# A helical minibinder against an isochorismatase-like domain-containing protein

The site on this isochorismatase-like domain-containing protein poses a problem of mixed chemistry. Its hydrophobic side chains lie among charged groups and exposed backbone, much of it in loops, so a binder must cover nonpolar surface without leaving the neighbouring polar groups short of partners.

Target sequence: MSMAVCALKQRLSPGLLRVRGAAFVPPKAMETSSKTAREIYEEVMANPARKRFGFGKKAAVVNVDFQKAYTSGEFATSYMTHPNQVDFVNQLSDLARSKGLPVVWTRVSYMEDGSDAGIWGTRTNTPDSLQNIKFGSRRAEFDDRLRIDTVKDAVYLKKMPSCFHETPLQSLLVWHQVDTVILTGGSTSGCIRASAVDALSRGYRTIVPVECVADKHESCHFANLTDLSLKYADVLSVEEVLAHLTQN

The starting design, a two-helix minibinder of 66 residues: MTDEELKAELAEAVADYEKAYRRYAKLKAKLGPDDPETQYWLLKSFEAQARINALMLEIQARKKAR

This is the structural model for those sequences.
């Protein structure tokens, strides 16, 4: 009985494939585990397989969608992961601003007919739906705890998950000679993930302070932190990021 | 500027954004995203968005001060 590929053997009579040097070696099957996404994330972070990208010469802080729809318990769409997230984001933003580094805030908001949400706004249509975060609504408001500098900070409206998509962000980063993007906000699996992929694709070193990102579902949060850490960004403690900005 | 004037300015900025966005979306579908005329209306939408953001932050700041 031969290990040769059966279908090709048919062409050589008595069912034996002529093997040209080496048979196909199938890739290993997908790894399986009963571990939670949190446990897998913790293992990855304890035993990093890859070097960090590291900080470059000049960072910007990009704070993504800290709006009441997502941060206020009065709305069903809100979520919290680290209870001090907003306080840490304020500390990062204050520090970056004091060092002359750019601070950017993004938000989402949509026209009455929701058409500027495009296909992203078609999956549901309830008062809680994305496209129903209307201009001037309470859901669209920034979290009242934020320390936004209306003179020094940039505030950009975006329509899609990535903060780079159809916004002036790229132009601002180029103007300021930024090579490092520090991403905060949410969701970890949504706008943070999409923005980190885009930042990497544009050649930025991307930093995610882990206490500064949030998601609704634990499994989505930690699976996406794992993917970020393995592929797109450095996932660091906020303490490490603050220490770096302080010293540099 | 009064609260009523601020609210009226916001409504005007939103109307300007809606006009610019609709022209941008039509031209993007017809001419593509990189066409100079498509980019002109994207820029106009950014100008209107900047006014919206400034006005909304001012309105929110006044609410906090009360």
């Amino acid at each position: 009985m031969s290990m040769a590929v059966c279908a090709l053997k048919q062409r050589l009579s008595p069912g034996l494939l002529r093997v040209r040097g080496a048979a196909f070696v199938p890739p290993k099957a997908m790894e399986t585990s009963s571990k939670t996404a949190r446990e897998i994330y913790e293992e990855v972070m304890a035993n990093p397989a890859r070097k960090r990208f590291g900080f470059g010469k000049k960072a910007a802080v990009v704070n993504v969608d800290f709006q009441k729809a997502y941060t206020s318990g009065e709305f069903a769409t809100s979520y919290m992961t680290h209870p001090n997230q907003v306080d840490f984001v304020n500390q990062l933003s204050d520090l970056a601003r004091s060092k002359g580094l750019p601070v950017v805030w993004t938000r989402v908001s949509y026209m009455e007919d929701g058409s500027d949400a495009g296909i992203w706004g078609t999956r549901t249509n309830t008062p809680d739906s994305l496209q129903n975060i209307k201009f001037g609504s309470r859901r669209a408001e920034f979290d009242d705890r934020l320390r936004i500098d209306t003179v020094k900070d940039a505030v950009y409206l975006k329509k899609m998950p990535s903060c780079f998509h159809e916004t002036p962000l790229q132009s601002l980063l180029v103007w300021h000679q930024v090579d490092t993007v520090i991403l905060t906000g949410g969701s970890t699996s949504g706008c943070i993930r999409a923005s980190a992929v885009d930042a990497l694709s544009r050649g930025y070193r991307t930093i995610v302070p882990v206490e500064c990102v949030a998601d609704k579902h634990e499994s989505c949060h930690f699976a996406n932190l794992t993917d970020l850490s393995l592929k797109y960004a450095d996932v660091l403690s906020v303490e490490e990021v603050l220490a770096h900005l302080t010293q540099n | 500027m009064t609260d009523e004037e601020l609210k009226a300015e916001l409504a005007e900025a939103v109307a300007d954004y809606e006009k610019a966005y609709r022209r941008y979306a039509k031209l993007k579908a017809k001419l593509g995203p990189d066409d100079p005329e498509t980019q002109y209306w994207l820029l106009k939408s950014f100008e209107a968005q900047a006014r919206i953001n400034a006005l909304m932050l001012e309105i929110q700041a006044r609410k906090k001060a009360r």

All structures and effects described here are inferred by computation, not measured. Each variant is made from, and compared with, the working design, meaning the best design up to that point.

## Aromatic side chains and their neighbours

Phe46→Ser, in the binder's second helix, is predicted to be very harmful. Phenylalanine lies against target Glu166, Thr167 and Pro168, whereas serine makes no lasting contact, and binder Tyr24 also loses its packing on Glu166. Serine is probably too short to reach this patch.

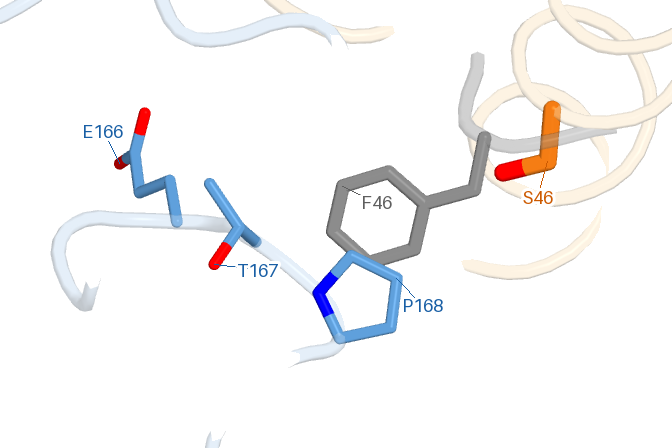
Phe46→Ser beside target Glu166, Thr167 and Pro168, with the old side chain gray, the new one orange and target residues blue. The close-ups each come from a single predicted structure, whose polar contacts are dashed; some don't hold up in repeat predictions, and the text doesn't count them.

In the first helix, Tyr21→Ser/Arg22→Leu has a strongly negative predicted effect. Both original residues rest on target Met111, while the tyrosine also covers target Asp116 and the arginine forms a salt bridge with target Asp113. The variant cannot be placed reliably on the target, and the two changes cannot be judged separately.

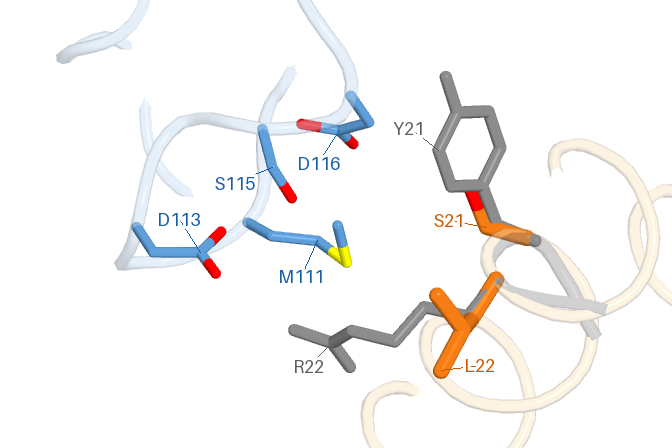
Tyr21→Ser/Arg22→Leu with target Met111, Asp113, Ser115 and Asp116.

Phe46→Trp is predicted to be helpful. Tryptophan keeps the packing on target Glu166, Thr167 and Pro168 and adds a hydrogen bond to the Glu166 backbone. The indole NH, a donor that phenylalanine lacks, plausibly explains the gain. Trp46 enters the working design.

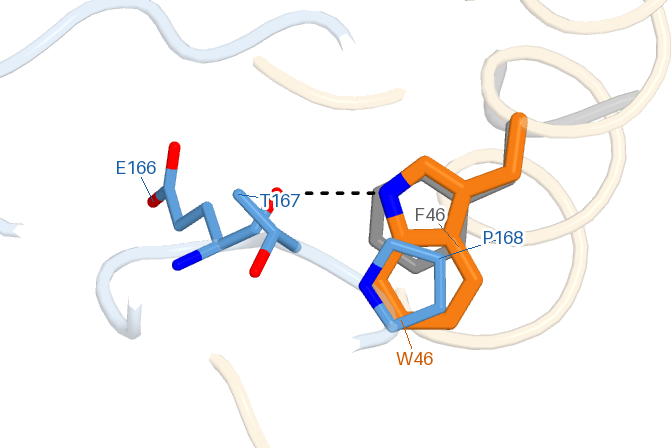
Phe46→Trp with target Glu166, Thr167 and Pro168.

## Polar contacts along both helices

The predicted effect of Asn53→Asp/Gln60→Arg is negative. Aspartate turns a hydrogen bond with target Arg107 into a salt bridge but, having no side-chain donor, gives up the bond to the target's Val155 backbone. Arginine trades glutamine's hydrogen bonds with target Asp144 and the Phe142 backbone for bonds to the backbone of target Asp143, Asp144 and Leu146. This pair alone does not show which exchange is costly.

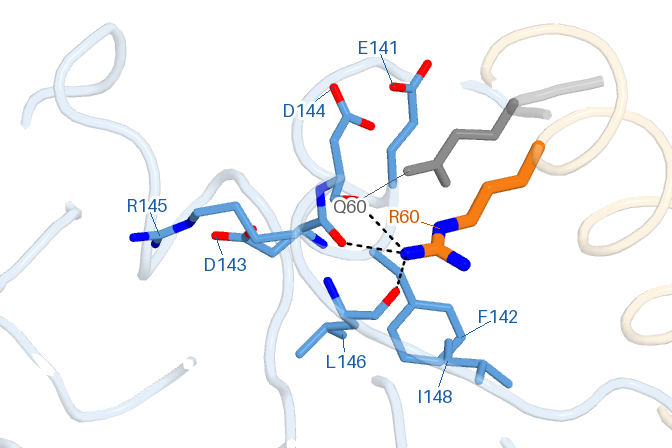
Gln60→Arg with target residues Glu141 to Leu146 and Ile148.

Tyr17→Leu is predicted to be severely harmful. This first-helix tyrosine sits against target Met111, Phe135, Leu157 and Lys159 and hydrogen-bonds to target Asp116 and Lys159. With leucine, no dependable binding mode emerges, which suggests that hydrophobicity alone cannot replace the ring and its hydroxyl.

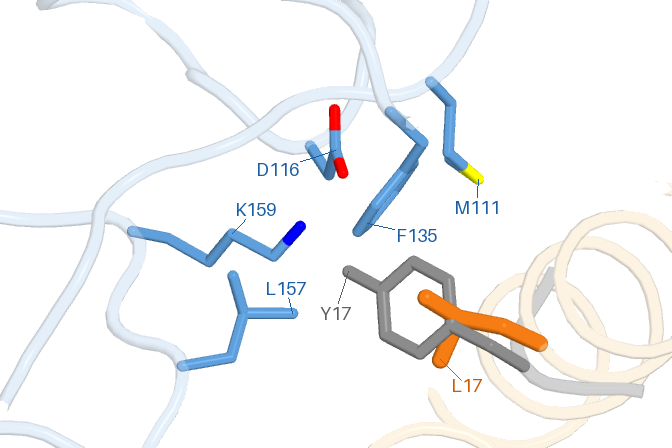
Tyr17→Leu among target Met111, Asp116, Phe135, Leu157 and Lys159.

For Tyr24→Glu/Lys63→Pro, the predicted effect is strongly negative. The tyrosine's packing and hydrogen bond with target Glu166 disappear, as does the lysine's salt bridge with target Glu141. Binder Lys28 and Trp46 also lose their polar links to Glu166. Charge repulsion from the new glutamate and helix distortion by proline are both possible causes.

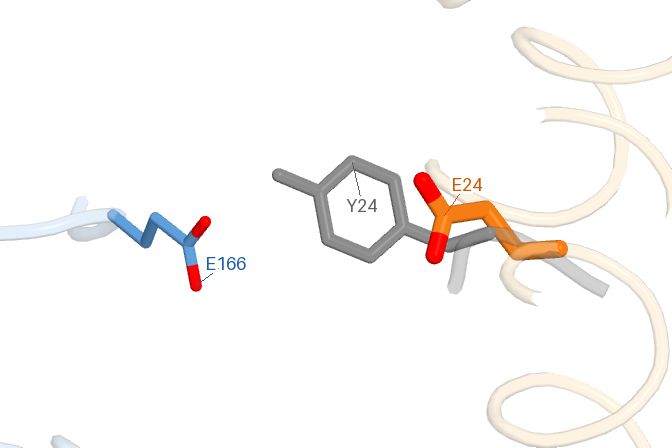
Tyr24→Glu beside target Glu166.

Leu10→Met/Arg22→Glu is likewise predicted to be very harmful. Leucine only grazes target Gly136, whereas arginine engages target Met111 and Asp113, and neither replacement holds a contact. Reversing the charge next to Asp113 is the likelier cause, although the methionine is not tested alone.

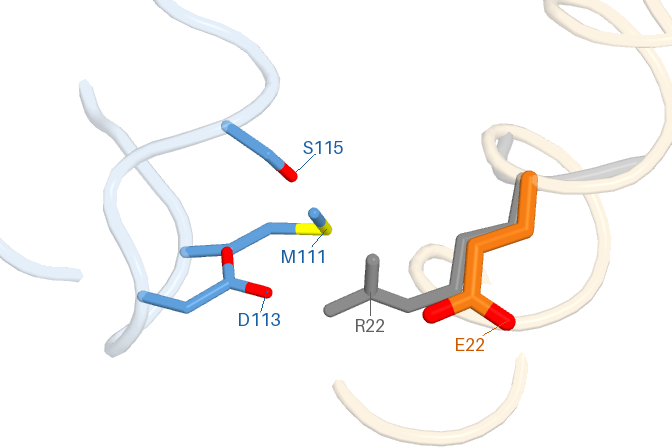
Arg22→Glu with target Met111, Asp113 and Ser115.

By itself, Tyr24→Glu has a large negative predicted effect, so the earlier proline is not needed for such a loss. Position 24 again loses contact with target Glu166, binder Trp46 loses its hydrogen bond, and binder Tyr17 and Arg22 shed packing contacts. A carboxylate facing Glu166 may repel it enough to loosen the surrounding interface.

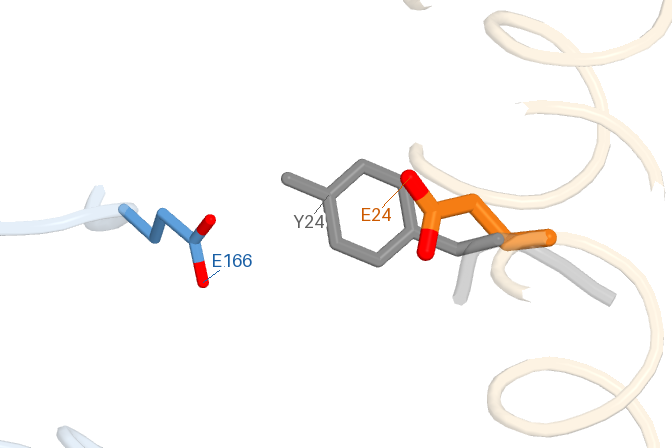
Tyr24→Glu as a single change, with target Glu166.

## Hydrogen-bond donors facing the target loops

Trp46→His/Arg66→Lys is predicted to be harmful. Histidine preserves the bond to the target's Glu166 backbone and the contacts with Thr167 and Pro168, but no longer packs against Glu166. Neither residue at binder position 66 engages the target, which points to the histidine, though the lost packing need not be the reason.

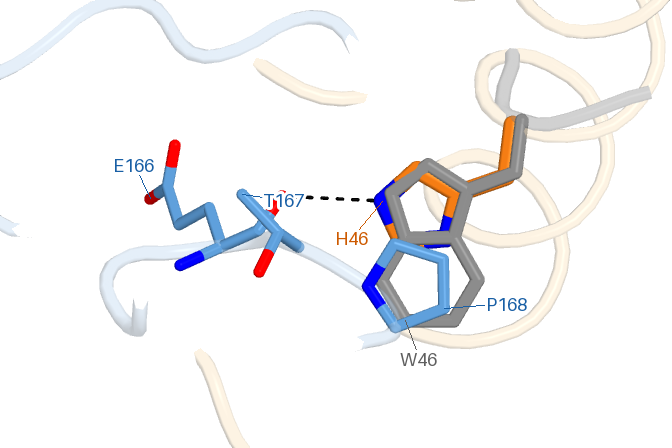
Trp46→His with target Glu166, Thr167 and Pro168.

Tyr17→Phe, which removes only a hydroxyl, has a negative predicted effect. The ring still meets target Phe135, Leu157 and Lys159, but the hydrogen bonds to target Asp116 and Lys159 are gone, along with the Met111 contact. The loss is milder than with leucine, implying that ring and hydroxyl each contribute.

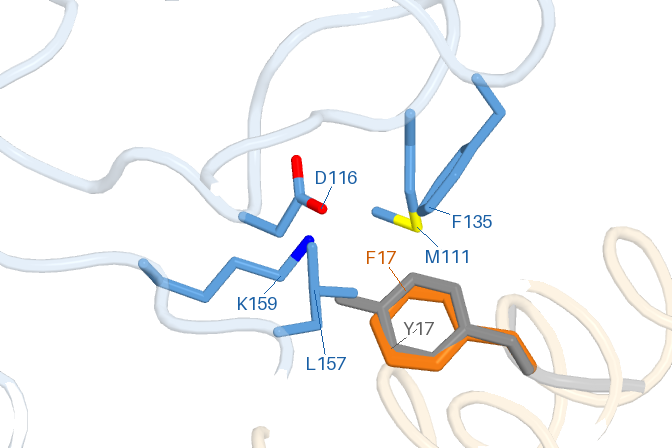
Tyr17→Phe among target Met111, Asp116, Phe135, Leu157 and Lys159.

Asn53→Tyr/Gln60→Tyr is predicted to be highly harmful. The original amides hydrogen-bond to target Arg107 and Asp144 and to the backbone of Val155 and Phe142. With two tyrosines, the binder's placement becomes uncertain. One or both rings may be too bulky and rigid for these polar sites.

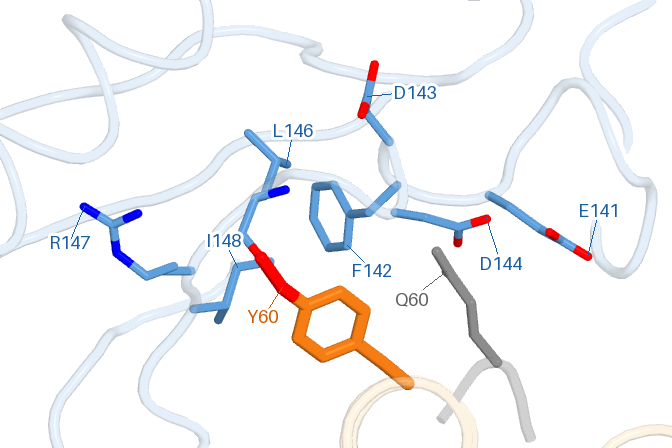
Gln60→Tyr with target Glu141 to Asp144 and Leu146 to Ile148.

With Arg22→Gln, the predicted effect is negative. Glutamine finds a hydrogen bond to target Ser115 but forfeits the salt bridge with target Asp113 and the packing on Met111. A neutral polar group appears to be an incomplete substitute for a long cation beside this acidic loop.

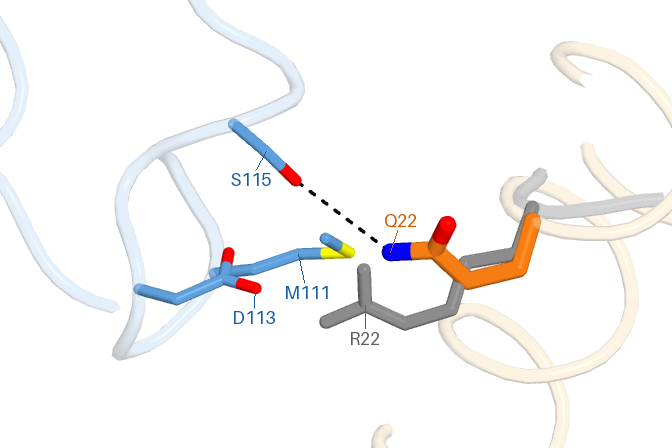
Arg22→Gln with target Met111, Asp113 and Ser115.

## The central face and its edges

Leu10→His/Gln49→Ser is predicted to be helpful. Histidine lies against target Phe135, where leucine merely brushed Gly136, and serine retains glutamine's contact with target Leu157. Binder Arg22 gains a hydrogen bond to target Ser115, while binder Tyr17 loses its Asp116 bond and Met111 contact. The added packing on Phe135 may account for the benefit, but neither change is isolated. Both pass into the working design.

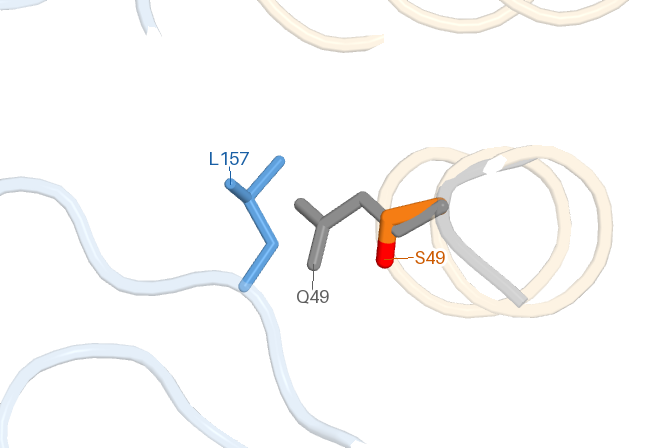
Gln49→Ser beside target Leu157.

Tyr24→His/Trp46→Gln is predicted to be harmless, but offers no clear gain and is not kept. Histidine only skims target Glu166, losing tyrosine's hydrogen bond. Glutamine keeps the bond to that residue's backbone but packs only on target Pro168, while binder Tyr21 gains contact with target Met111. The contacts do not readily explain why this is tolerated when the His46 variant is not. The result does suggest that Glu24 is costly more for its charge than for the missing tyrosine.

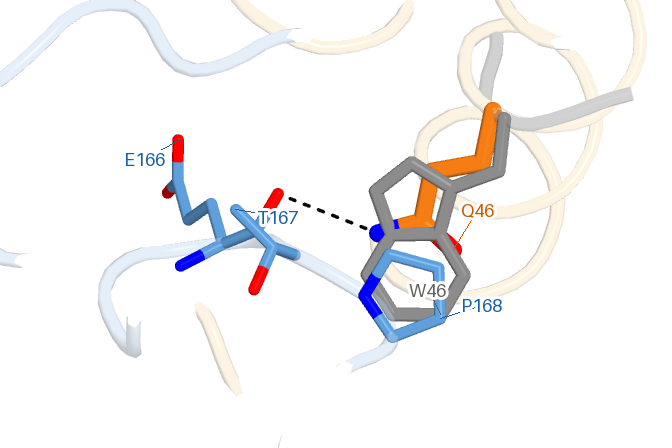
Trp46→Gln with target Glu166, Thr167 and Pro168.

Lys63→Arg has an essentially neutral predicted effect. The salt bridge with target Glu141 persists, and binder Met56 gains a contact with that residue, but arginine also approaches the positive charges of target Lys68 and Arg138. These influences may cancel, and the working design keeps lysine.

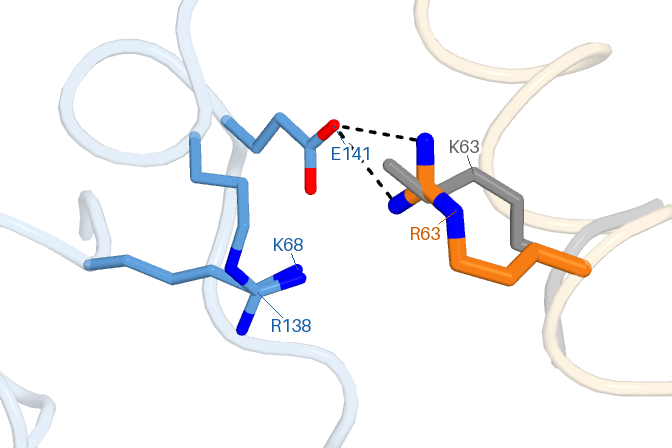
Lys63→Arg with target Lys68, Arg138 and Glu141.

The predicted effect of Tyr24→His/Met56→Glu is positive. Methionine rests against target Arg107 and Phe142, whereas glutamate forms a salt bridge with Arg107, packs against target Phe135 and Gly136, and hydrogen-bonds to the Gly136 backbone. Histidine again scarcely reaches target Glu166. Elsewhere, binder Tyr17 and Tyr21 gain contact with target Met111, while binder Leu57 parts from target Ile148 and Thr150 and binder Arg22 from target Ser115. Glutamate's new polar partners are the most plausible source of the gain, though it is not tested alone. Both changes are carried forward.

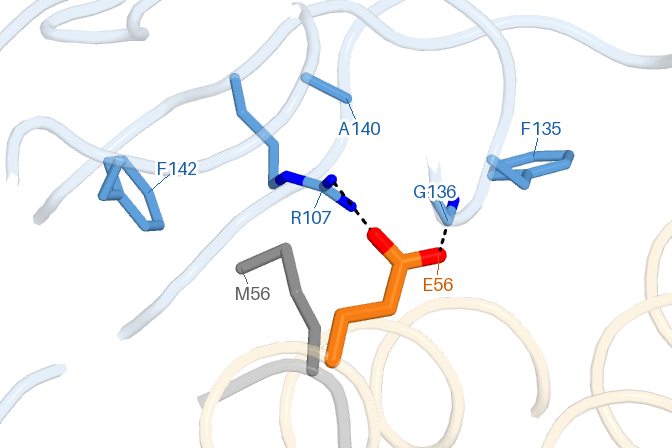
Met56→Glu with target Arg107, Phe135, Gly136, Ala140 and Phe142.

Gln60→Arg alone is predicted to be harmless, with no clear benefit, and is not adopted. Arginine again replaces glutamine's hydrogen bonds with bonds to the backbone of target Asp143, Asp144 and Leu146. Binder Leu57 regains its packing, while binder Glu56 and Lys64 lose theirs. This implicates Asp53 in the earlier paired loss, although the working design has since changed.

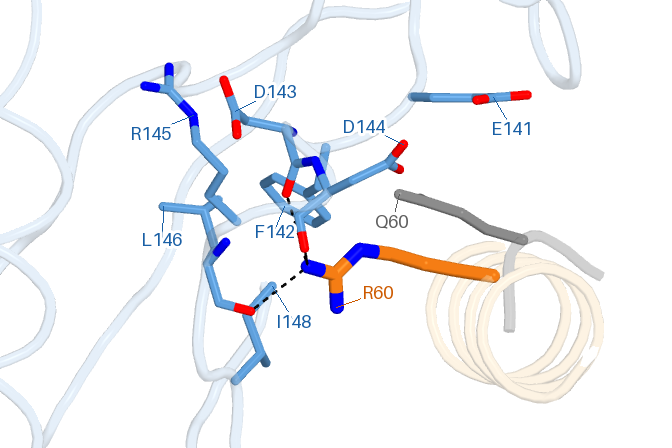
Gln60→Arg as a single change, with target Glu141 to Leu146 and Ile148.

## The interface as a whole

The best design combines Leu10→His/Tyr24→His/Phe46→Trp/Gln49→Ser/Met56→Glu. Relative to the start, the predicted effect is strongly positive, and the interface is modelled with confidence.

Final sequence: MTDEELKAEHAEAVADYEKAYRRHAKLKAKLGPDDPETQYWLLKSWEASARINALELEIQARKKAR

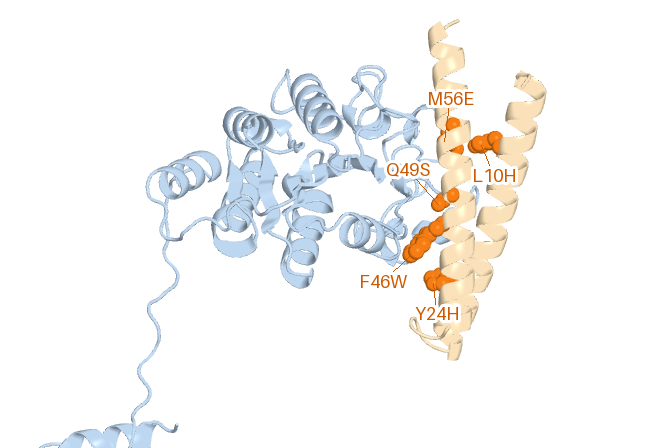
The final complex, with the target pale blue, the binder pale orange and side chains that differ from the start as orange spheres.

On the first helix, the predictions favor tyrosine at position 17, with its ring against target Phe135 and Leu157 and its hydroxyl bonded to target Lys159. They also favor arginine at 22, opposite target Asp113. Binder Tyr21 and His10 cover target Met111 and Phe135 respectively, although their individual contributions are unresolved. Position 24 accepts tyrosine or histidine.

On the second helix, they favor a side chain at 46 that both reaches target Pro168 and donates a hydrogen bond to the Glu166 backbone. Tryptophan is the best supported, and glutamine is comparable alongside binder His24. Asparagine at 53 and glutamate at 56 appear to suit target Arg107 and the exposed backbone nearby. Serine suffices at 49, while 60 accepts glutamine or arginine and 63 lysine or arginine.

The predictions disfavor an acid at 24, and probably at 22 and 53, as well as loss of the ring or hydroxyl at 17, serine at 46, and tyrosines at 53 and 60 together. Overall, they favor side chains that cover the target's hydrophobic patches while also pairing with the charge or backbone group next to them.